# Designing a minibinder for a Heimdallarchaeum GIY-YIG nuclease family protein

Target sequence: MLFLPIISFSQGLKGSYLLFIQLNKRITINLSKKHFSLEEACYIYVGSAFGAGGLKSRVSHHLLKEKTQRWHIDFLTTSPYSEIVGVVYFIDQKVECYLGKLFSSFSSLEPVFGFGNSDCKANCDSHLYKIVKSK

Starting binder, 85 residues: QKKKGKIEIKEYTYYDEETNKTYYGFELRFINKKGKELLRAKFLIKKKKEKKDEEDEEEEEEELEKLKLYKKIVMKVFKKLIKKF

Computed backbone of the complex, before any changes:
Amino acid sequence: MLFLPIISFSQGLKGSYLLFIQLNKRITINLSKKHFSLEEACYIYVGSAFGAGGLKSRVSHHLLKEKTQRWHIDFLTTSPYSEIVGVVYFIDQKVECYLGKLFSSFSSLEPVFGFGNSDCKANCDSHLYKIVKSK
Amino acid sequence: QKKKGKIEIKEYTYYDEETNKTYYGFELRFINKKGKELLRAKFLIKKKKEKKDEEDEEEEEEELEKLKLYKKIVMKVFKKLIKKF
Repeated sequence: MLFLPIISFSQGLKGSYLLFIQLNKRITINLSKKHFSLEEACYIYVGSAFGAGGLKSRVSHHLLKEKTQRWHIDFLTTSPYSEIVGVVYFIDQKVECYLGKLFSSFSSLEPVFGFGNSDCKANCDSHLYKIVKSK
Repeated sequence: QKKKGKIEIKEYTYYDEETNKTYYGFELRFINKKGKELLRAKFLIKKKKEKKDEEDEEEEEEELEKLKLYKKIVMKVFKKLIKKF
């Protein structure tokens, strides 16, 4: 498993973030109401961390391979075939919905429909996007 | 025309002494006119310790191309967001 060097963050910073996740082998994620088939590719996950733990705590949780799986993203990040290769921070900015709409306009990104959006009030198509070769 | 701040880019190599592995990466930051950091990206890929054959060289080239692609995507996102500030 590849680790990310810790970015020097003040404790308690909040905001939105992206995870860039390399998946090195096809996996399937079977949840009681949803089924996802994820191909070998790099993916971008969109999240937010405005709760008590902030960005540092939330991203640290995503780096753990052993954890209680609560969100759709946890089933991807705990896979032995996945590794987080990058993180993007939007400090003090609530842009999760904007990023989802923006990514839907990128021809190099393909949404994984219905992934991680069951609690989304902004009606985004997905919180996970596959990076595809652009032409 | 007014600038809203600047994007800083830093490319780096990180050597992890405990695992004897070298990583390539980049960091992007956007700092507004008031000196406040609003956007930050950090990416890291593993470089093999030593190239032994053509397969190792080809694999490293693929990882570097991925890093270039990630940087392009992040720059596009940053530029779109900066216009909204």

The site on this nuclease family protein combines an exposed strand, Val85 to Ile91, with a hydrophobic surface that includes Phe20, Val88, Phe90, Tyr98 and Phe103. The binder's third strand pairs with the target strand through backbone hydrogen bonds, while its helix covers the hydrophobic surface.

All structures and binding outcomes here are computed predictions, not laboratory measurements. Each step alters the template, the best design so far. Target residues are labelled as such, and all others belong to the binder.

## 1. K42W + K66T + F78D

Lys42 pairs with the backbone of target Val87, Lys66 hydrogen-bonds to target Gln22, and Phe78 rests against target Val88. The variant ranks far lower, so the starting design remains the template.

Trp42 keeps the pairing and reaches target Ile6, and Thr66 meets target Phe20. Asp78 loses target Val88 and only grazes target Tyr98. A carboxylate beside a hydrophobic surface is a likely cost, though the changes are not tested separately.

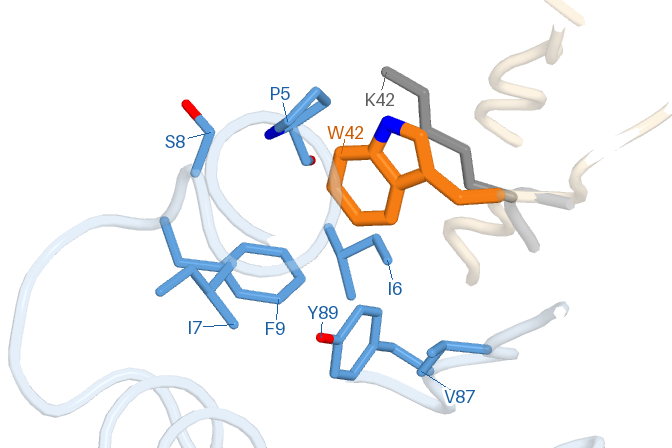
K42W, with the old side chain gray, the new one orange, and target residues including Ile6, Val87 and Tyr89 blue. Throughout, dashed lines are the polar contacts of just the one model drawn; the text goes by what most predictions agree on, which may be fewer bonds.

## 2. A41F + K42F + L44H + K66E

Ala41 touches target Val88, Lys42 and Leu44 pair with target Val87 and Val85, and Lys66 bonds to target Gln22. The result is a much poorer predicted binder and is dropped.

Phe42 and His44 reach the target's N-terminal segment, and Glu66 forms a salt bridge with target Lys133. However, Phe43 and Phe78 lose target Val88, and Tyr70 loses target Val85. The bulky Phe41 may crowd its neighbours away from the central surface.

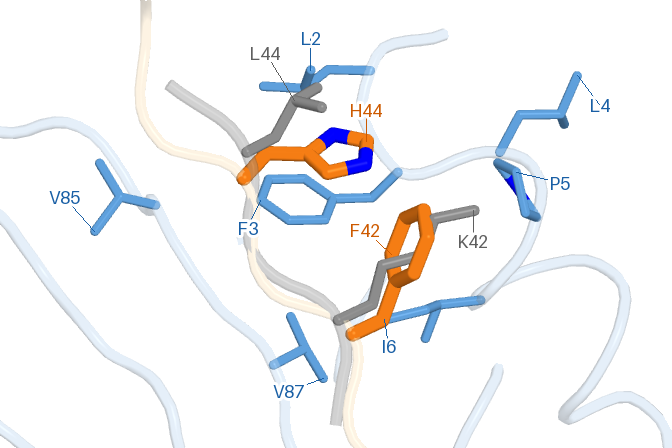
K42F and L44H beside target Leu2, Phe3, Ile6, Val85 and Val87.

## 3. E8L + Y14V + K42I + K84R

Glu8 and Tyr14 have no lasting target contact. Lys42 pairs with target Val87, and Lys84 lies against target Tyr98. This design ranks higher and becomes the template.

The strand pairing slides by two residues. Ile42 now pairs with target Tyr89 and touches target Ile7, while Arg40 replaces Leu38 as the partner of target Ile91. Arg84 stays on target Tyr98. Isoleucine suits strands and may favor the new register, but no single change can be credited.

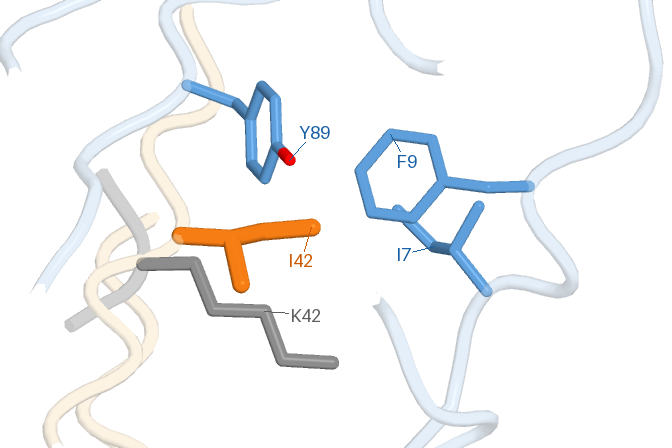
K42I near target Ile7, Phe9 and Tyr89, with the two binders overlaid.

## 4. E18P + K66N + L69F + V74F

Glu18 and Lys66 graze target Met1 and Gln22, respectively. Leu69 touches target Ser134, and Val74 sits against target Phe20 and Val88. The ranking hardly moves, and the template stays.

Asn66 hydrogen-bonds to target Lys133, and Phe69 spreads over target Ser108, Ile131 and Lys133. Phe74 keeps target Val88 but loses target Phe20. The rings seem to fit without offering a net advantage.

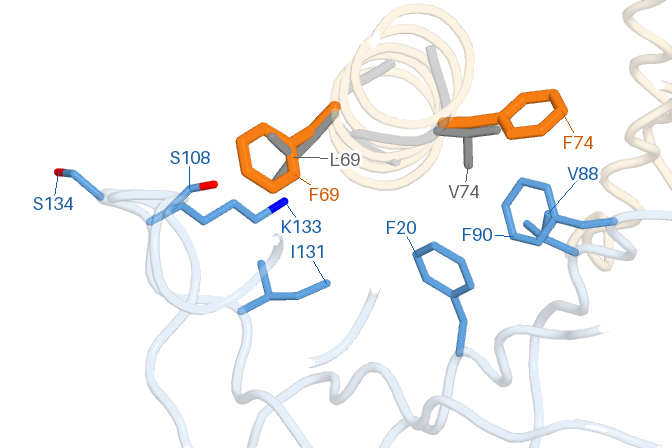
L69F and V74F among target Phe20, Val88, Ser108, Ile131 and Lys133.

## 5. D16R + L39K + F43Y + R84W

Asp16 brushes target Leu2 and Phe3, and Leu39 touches target Gln93. Phe43 covers target Phe20 and Val88, while Arg84 meets target Tyr98. Predicted binding is far poorer, and the changes are discarded.

The new residues at 39, 43 and 84 keep those partners. Trp84 adds target Val95 and Arg16 reaches target Pro5, while Lys46 loses its packing against target Val85. These contacts do not explain so large a fall. Burying the Tyr43 hydroxyl or the Lys39 charge is one possible cause.

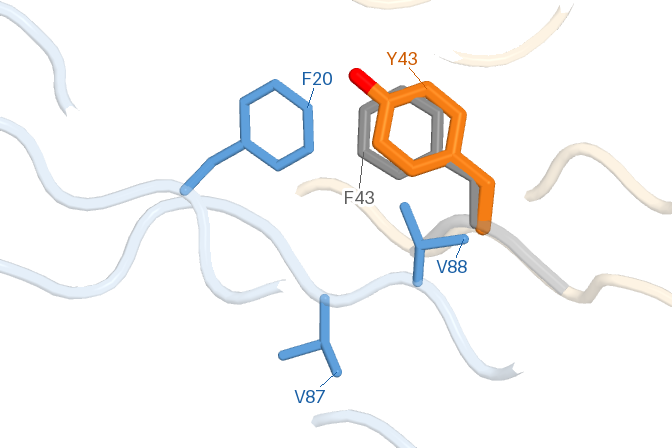
F43Y with target Phe20, Val87 and Val88.

## 6. K10R + F43M + L44E

Lys10 has no steady partner, Phe43 contacts target Phe20 and Val88, and Leu44 pairs with target Val87. The variant ranks about level with the template, which is retained.

Met43 touches only target Val88, and Glu44 preserves the pairing. Position 43 apparently does not require a ring, and position 44 probably tolerates a charge because it bonds through its backbone.

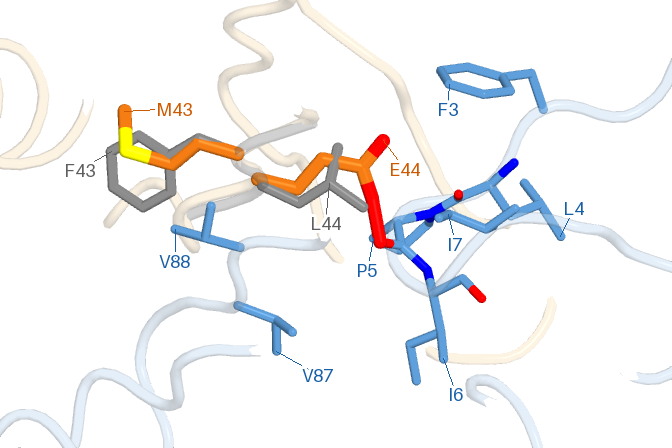
L44E and F43M near target Phe3, Pro5, Val87 and Val88.

## 7. F43W + V77F + L81V

Phe43 lies on target Phe20 and Val88. Val77 nestles among target Phe90, Phe103 and Phe106, and Leu81 spans target Phe90, Val95 and Tyr98. This combination ranks lower and is set aside.

Trp43 adds target Gly86 and Phe77 adds target Leu18, but Val81 reaches only target Phe90. The pose shifts, with Leu38 again pairing to target Ile91 as in the starting register. Either the added bulk or the shorter side chain at 81 could disturb the fit.

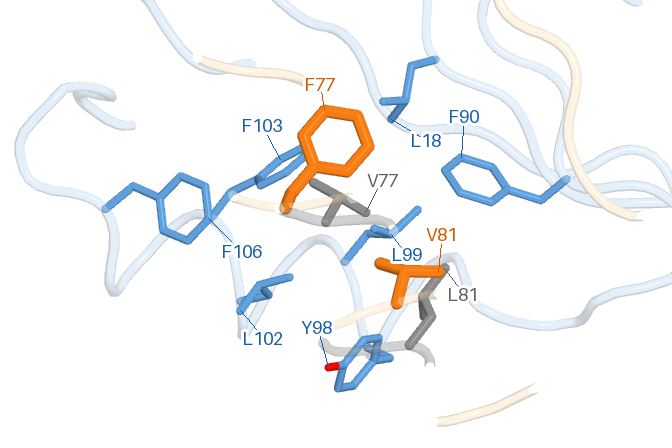
V77F and L81V among target Leu18, Phe90, Tyr98, Phe103 and Phe106.

## 8. A41V + L44I + K66R + I82V

Ala41 touches target Phe90, Leu44 pairs with target Val87, Lys66 skims target Gln22, and Ile82 makes no regular contact. Predicted binding is about the same, so the template stands.

Val41 keeps target Phe90 and Ile44 adds target Phe3, while Leu81 loses target Val95. Each change preserves side-chain character, which may be why the net effect is negligible.

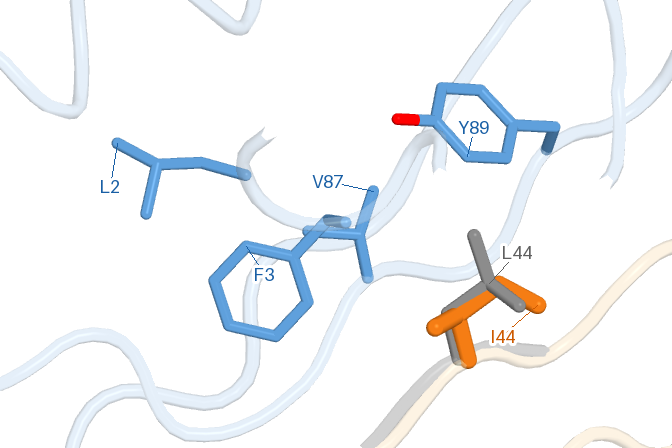
L44I beside target Leu2, Phe3, Val87 and Tyr89.

## 9. L44I + I45V + K80E

Leu44 pairs with target Val87, Ile45 sits over target Gly86, and Lys80 leans on target Leu102. The design ranks much like the template and does not replace it.

All of these contacts survive, and Ile44 again reaches target Phe3. The tolerated charge reversal at 80 suggests that target Leu102 meets the hydrocarbon stem of the side chain rather than its tip.

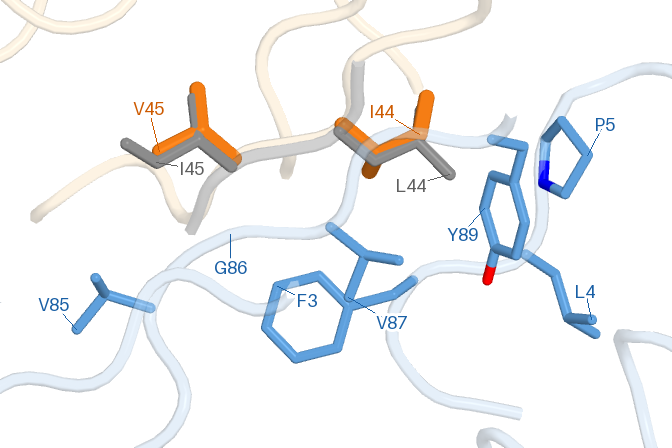
L44I and I45V with target Phe3, Val85, Gly86 and Val87.

## 10. T19M + A41D + F43M + K46Q

Thr19 lacks a stable contact, Ala41 touches target Phe90, and Phe43 covers target Phe20 and Val88. Lys46 forms a salt bridge with target Glu83 and hydrogen-bonds to the backbone of target Ile84 and Val85. The variant is a poorer predicted binder and is not kept.

Gln46 holds none of the lysine's contacts, and Asp41 moves to target Val88 as the strand slips toward its starting register. Since F43M is tolerated in step 6, the likelier causes are the lost salt bridge and a charge facing hydrophobic residues.

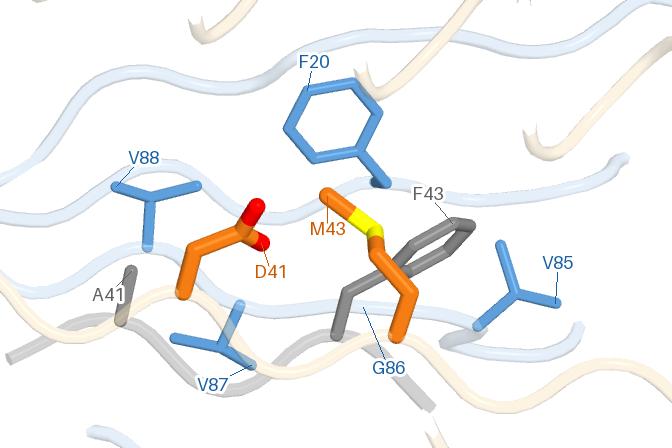
F43M and A41D near target Phe20, Gly86 and Val88, with the two binders overlaid.

## 11. E18Y + L39I + I45S + L81E

Glu18 grazes target Met1, Leu39 meets target Gln93, Ile45 covers target Gly86, and Leu81 spans target Phe90, Val95 and Tyr98. The result ranks lower, leaving the template in place.

Ser45 loses contact, Glu81 retains only target Phe90, and Ile39 moves onto that same ring as the starting pairing with target Ile91 returns. Making positions 45 and 81 polar probably removes packing that holds the register.

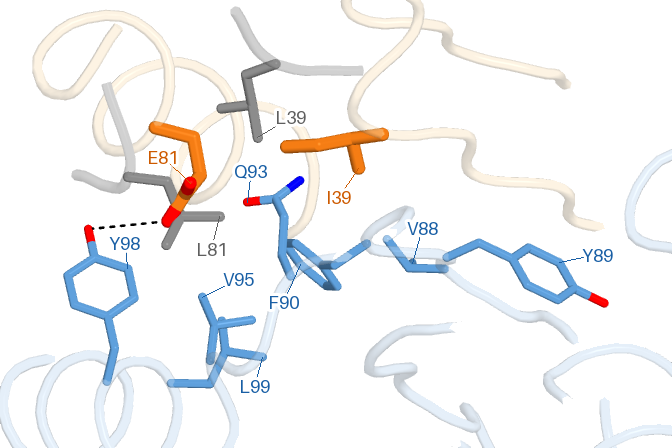
L81E and L39I beside target Phe90, Gln93, Val95 and Tyr98.

## 12. Y15I + F43V + K76V

Tyr15 has no persistent partner, Phe43 touches target Phe20 and Val88, and Lys76 lies along target Phe106. The rank is essentially unchanged, and the template stays.

Val43 keeps target Val88, and Val76 keeps target Phe106. Ile45 switches from target Gly86 to target Phe20, perhaps making up for the missing ring.

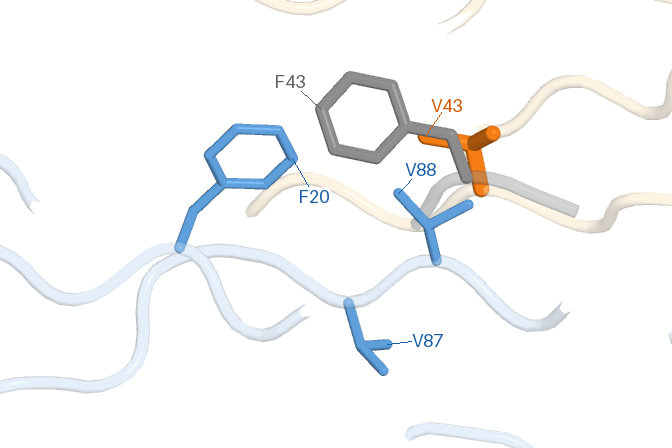
F43V with target Phe20, Val87 and Val88.

## 13. R40K + L69V + Y70R + L81N

Arg40 pairs with target Ile91, and Leu69 touches target Ser134. Tyr70 fits against target Phe20, Cys42 and Ile131, and Leu81 against target Phe90, Val95 and Tyr98. This design ranks far lower and is dropped.

No reliable pose emerges, so its contacts are unknown. R40K and L69V are conservative, whereas Y70R and L81N put strongly polar groups at separate hydrophobic patches, plausibly unseating the helix.

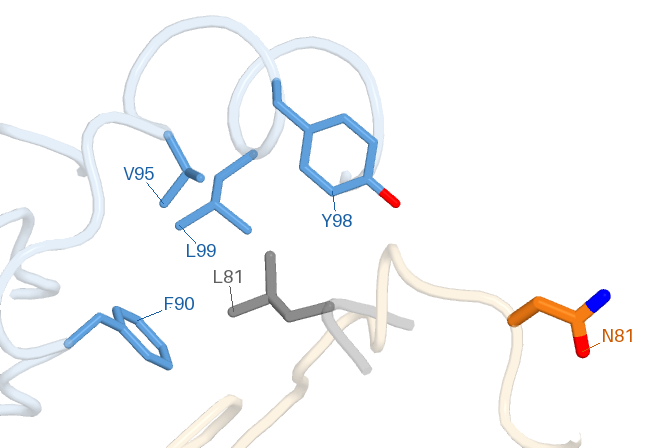
L81N drawn in the template's pose, near target Phe90, Val95, Tyr98 and Leu99.

## 14. I45S + K66S + L69Q + L81V

Ile45 covers target Gly86, Lys66 brushes target Gln22, Leu69 meets target Ser134, and Leu81 bridges target Phe90, Val95 and Tyr98. A poorer predicted binder results, and the template is kept.

Gln69 touches target Ile131 and bonds to the backbone of target Val132, but neither serine holds a contact and Val81 reaches only target Phe90. The starting register returns. The echoes of steps 7 and 11 point toward lost packing at 45 and 81, without separating the two.

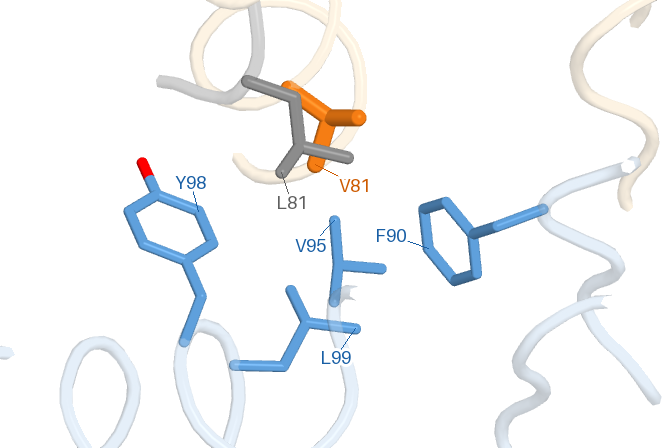
L81V with target Phe90, Val95, Tyr98 and Leu99.

## 15. G25V + R40H + F43M

Gly25 has no steady target contact, Arg40 pairs with and rests against target Ile91, and Phe43 covers target Phe20 and Val88. The variant is a better predicted binder and becomes the template.

His40 keeps the arginine's contacts, Met43 touches target Val88, and Leu44 gains target Pro5 and Tyr89. F43M accompanies no gain in steps 6 and 10, so the other changes may matter more. Val25 does not engage the target, but replacing a flexible glycine could stiffen the binder's sheet.

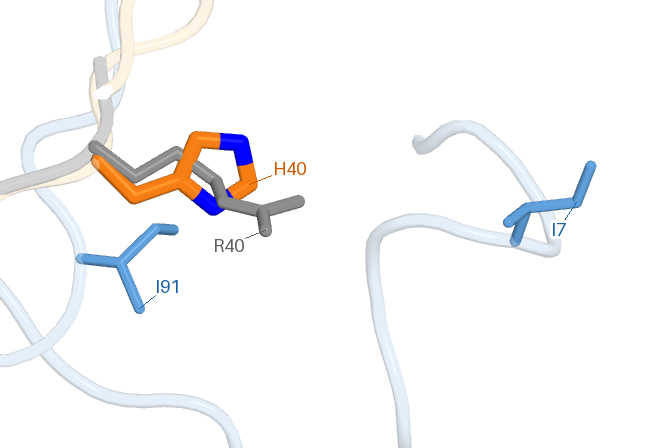
R40H beside target Ile7 and Ile91.

## 16. E27R + I42L + R84E

Glu27 makes no lasting contact, Ile42 pairs with target Tyr89, and Arg84 lies on target Tyr98. The design ranks about equal to the template and is not carried forward.

Leu42 keeps the pairing and touches target Ile7. Glu84 stays on target Tyr98 and adds a hydrogen bond to it, which may be worth little in competition with water.

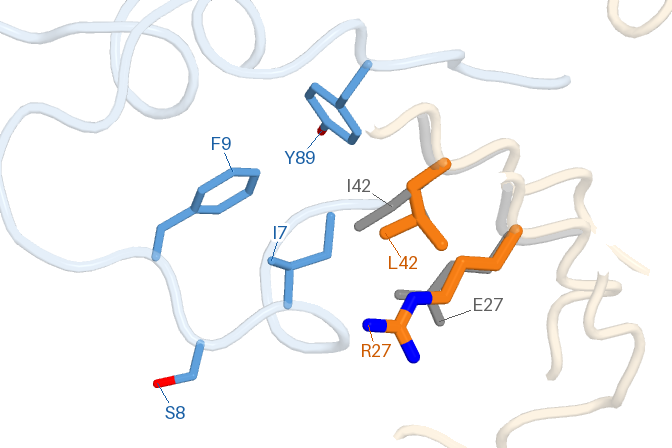
I42L and E27R near target Ile7, Ser8, Phe9 and Tyr89.

## 17. T19Y + K66H + F85L

Thr19 touches target Met1 in this template, while Lys66 and Phe85 only skim target Gln22 and Gln93, respectively. Predicted binding is little changed, and the template holds.

Tyr19 extends from target Met1 to target Leu2, and neither His66 nor Leu85 keeps a partner. These positions appear to be peripheral.

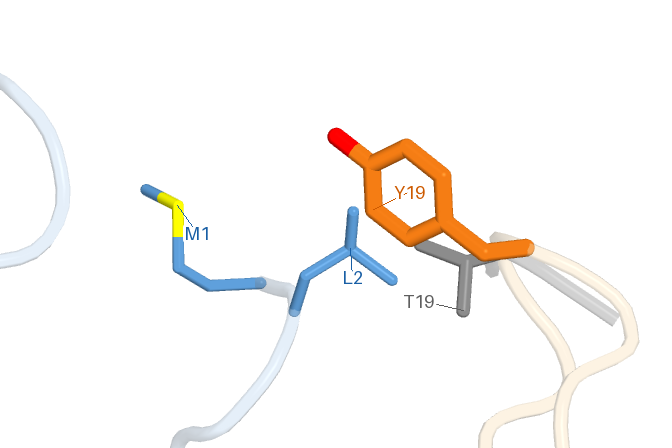
T19Y with target Met1 and Leu2.

## The best design and what the target favors

The highest-ranking design comes from step 15 and carries E8L + Y14V + G25V + R40H + K42I + F43M + K84R. It is a better predicted binder than the start, with a confidently modelled interface.

Final sequence: QKKKGKILIKEYTVYDEETNKTYYVFELRFINKKGKELLHAIMLIKKKKEKKDEEDEEEEEEELEKLKLYKKIVMKVFKKLIKRF

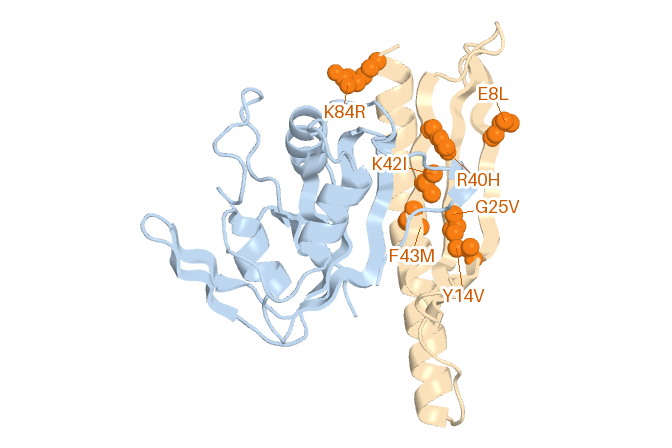
The final complex, with the target pale blue, the binder pale orange, and side chains that differ from the start as orange spheres.

The predictions favor a binder strand whose positions 40, 42, 44 and 46 pair with target Ile91, Tyr89, Val87 and Val85, respectively. Because these are backbone bonds, the side chains have some freedom: histidine or arginine fits at 40, isoleucine or leucine at 42, and even glutamate at 44. Lysine at 46 adds a salt bridge to target Glu83. The intervening positions suit nonpolar residues, with alanine or valine at 41, methionine, phenylalanine or valine at 43, and isoleucine or valine at 45.

On the helix, the favored designs keep Tyr70 against target Phe20 and Ile131, Val77 among target Phe90, Phe103 and Phe106, and Leu81 reaching from target Phe90 to target Tyr98. Positions 66, 69, 76, 80 and 84 accept varied side chains.

Although the evidence comes from grouped changes, the predictions argue against charged or small polar residues at 41, 45, 70, 78 and 81, against shortening Leu81, and against large rings at 41 or 77. Extra contacts at the rim do not appear to make up for losing the central hydrophobic packing or the strand register.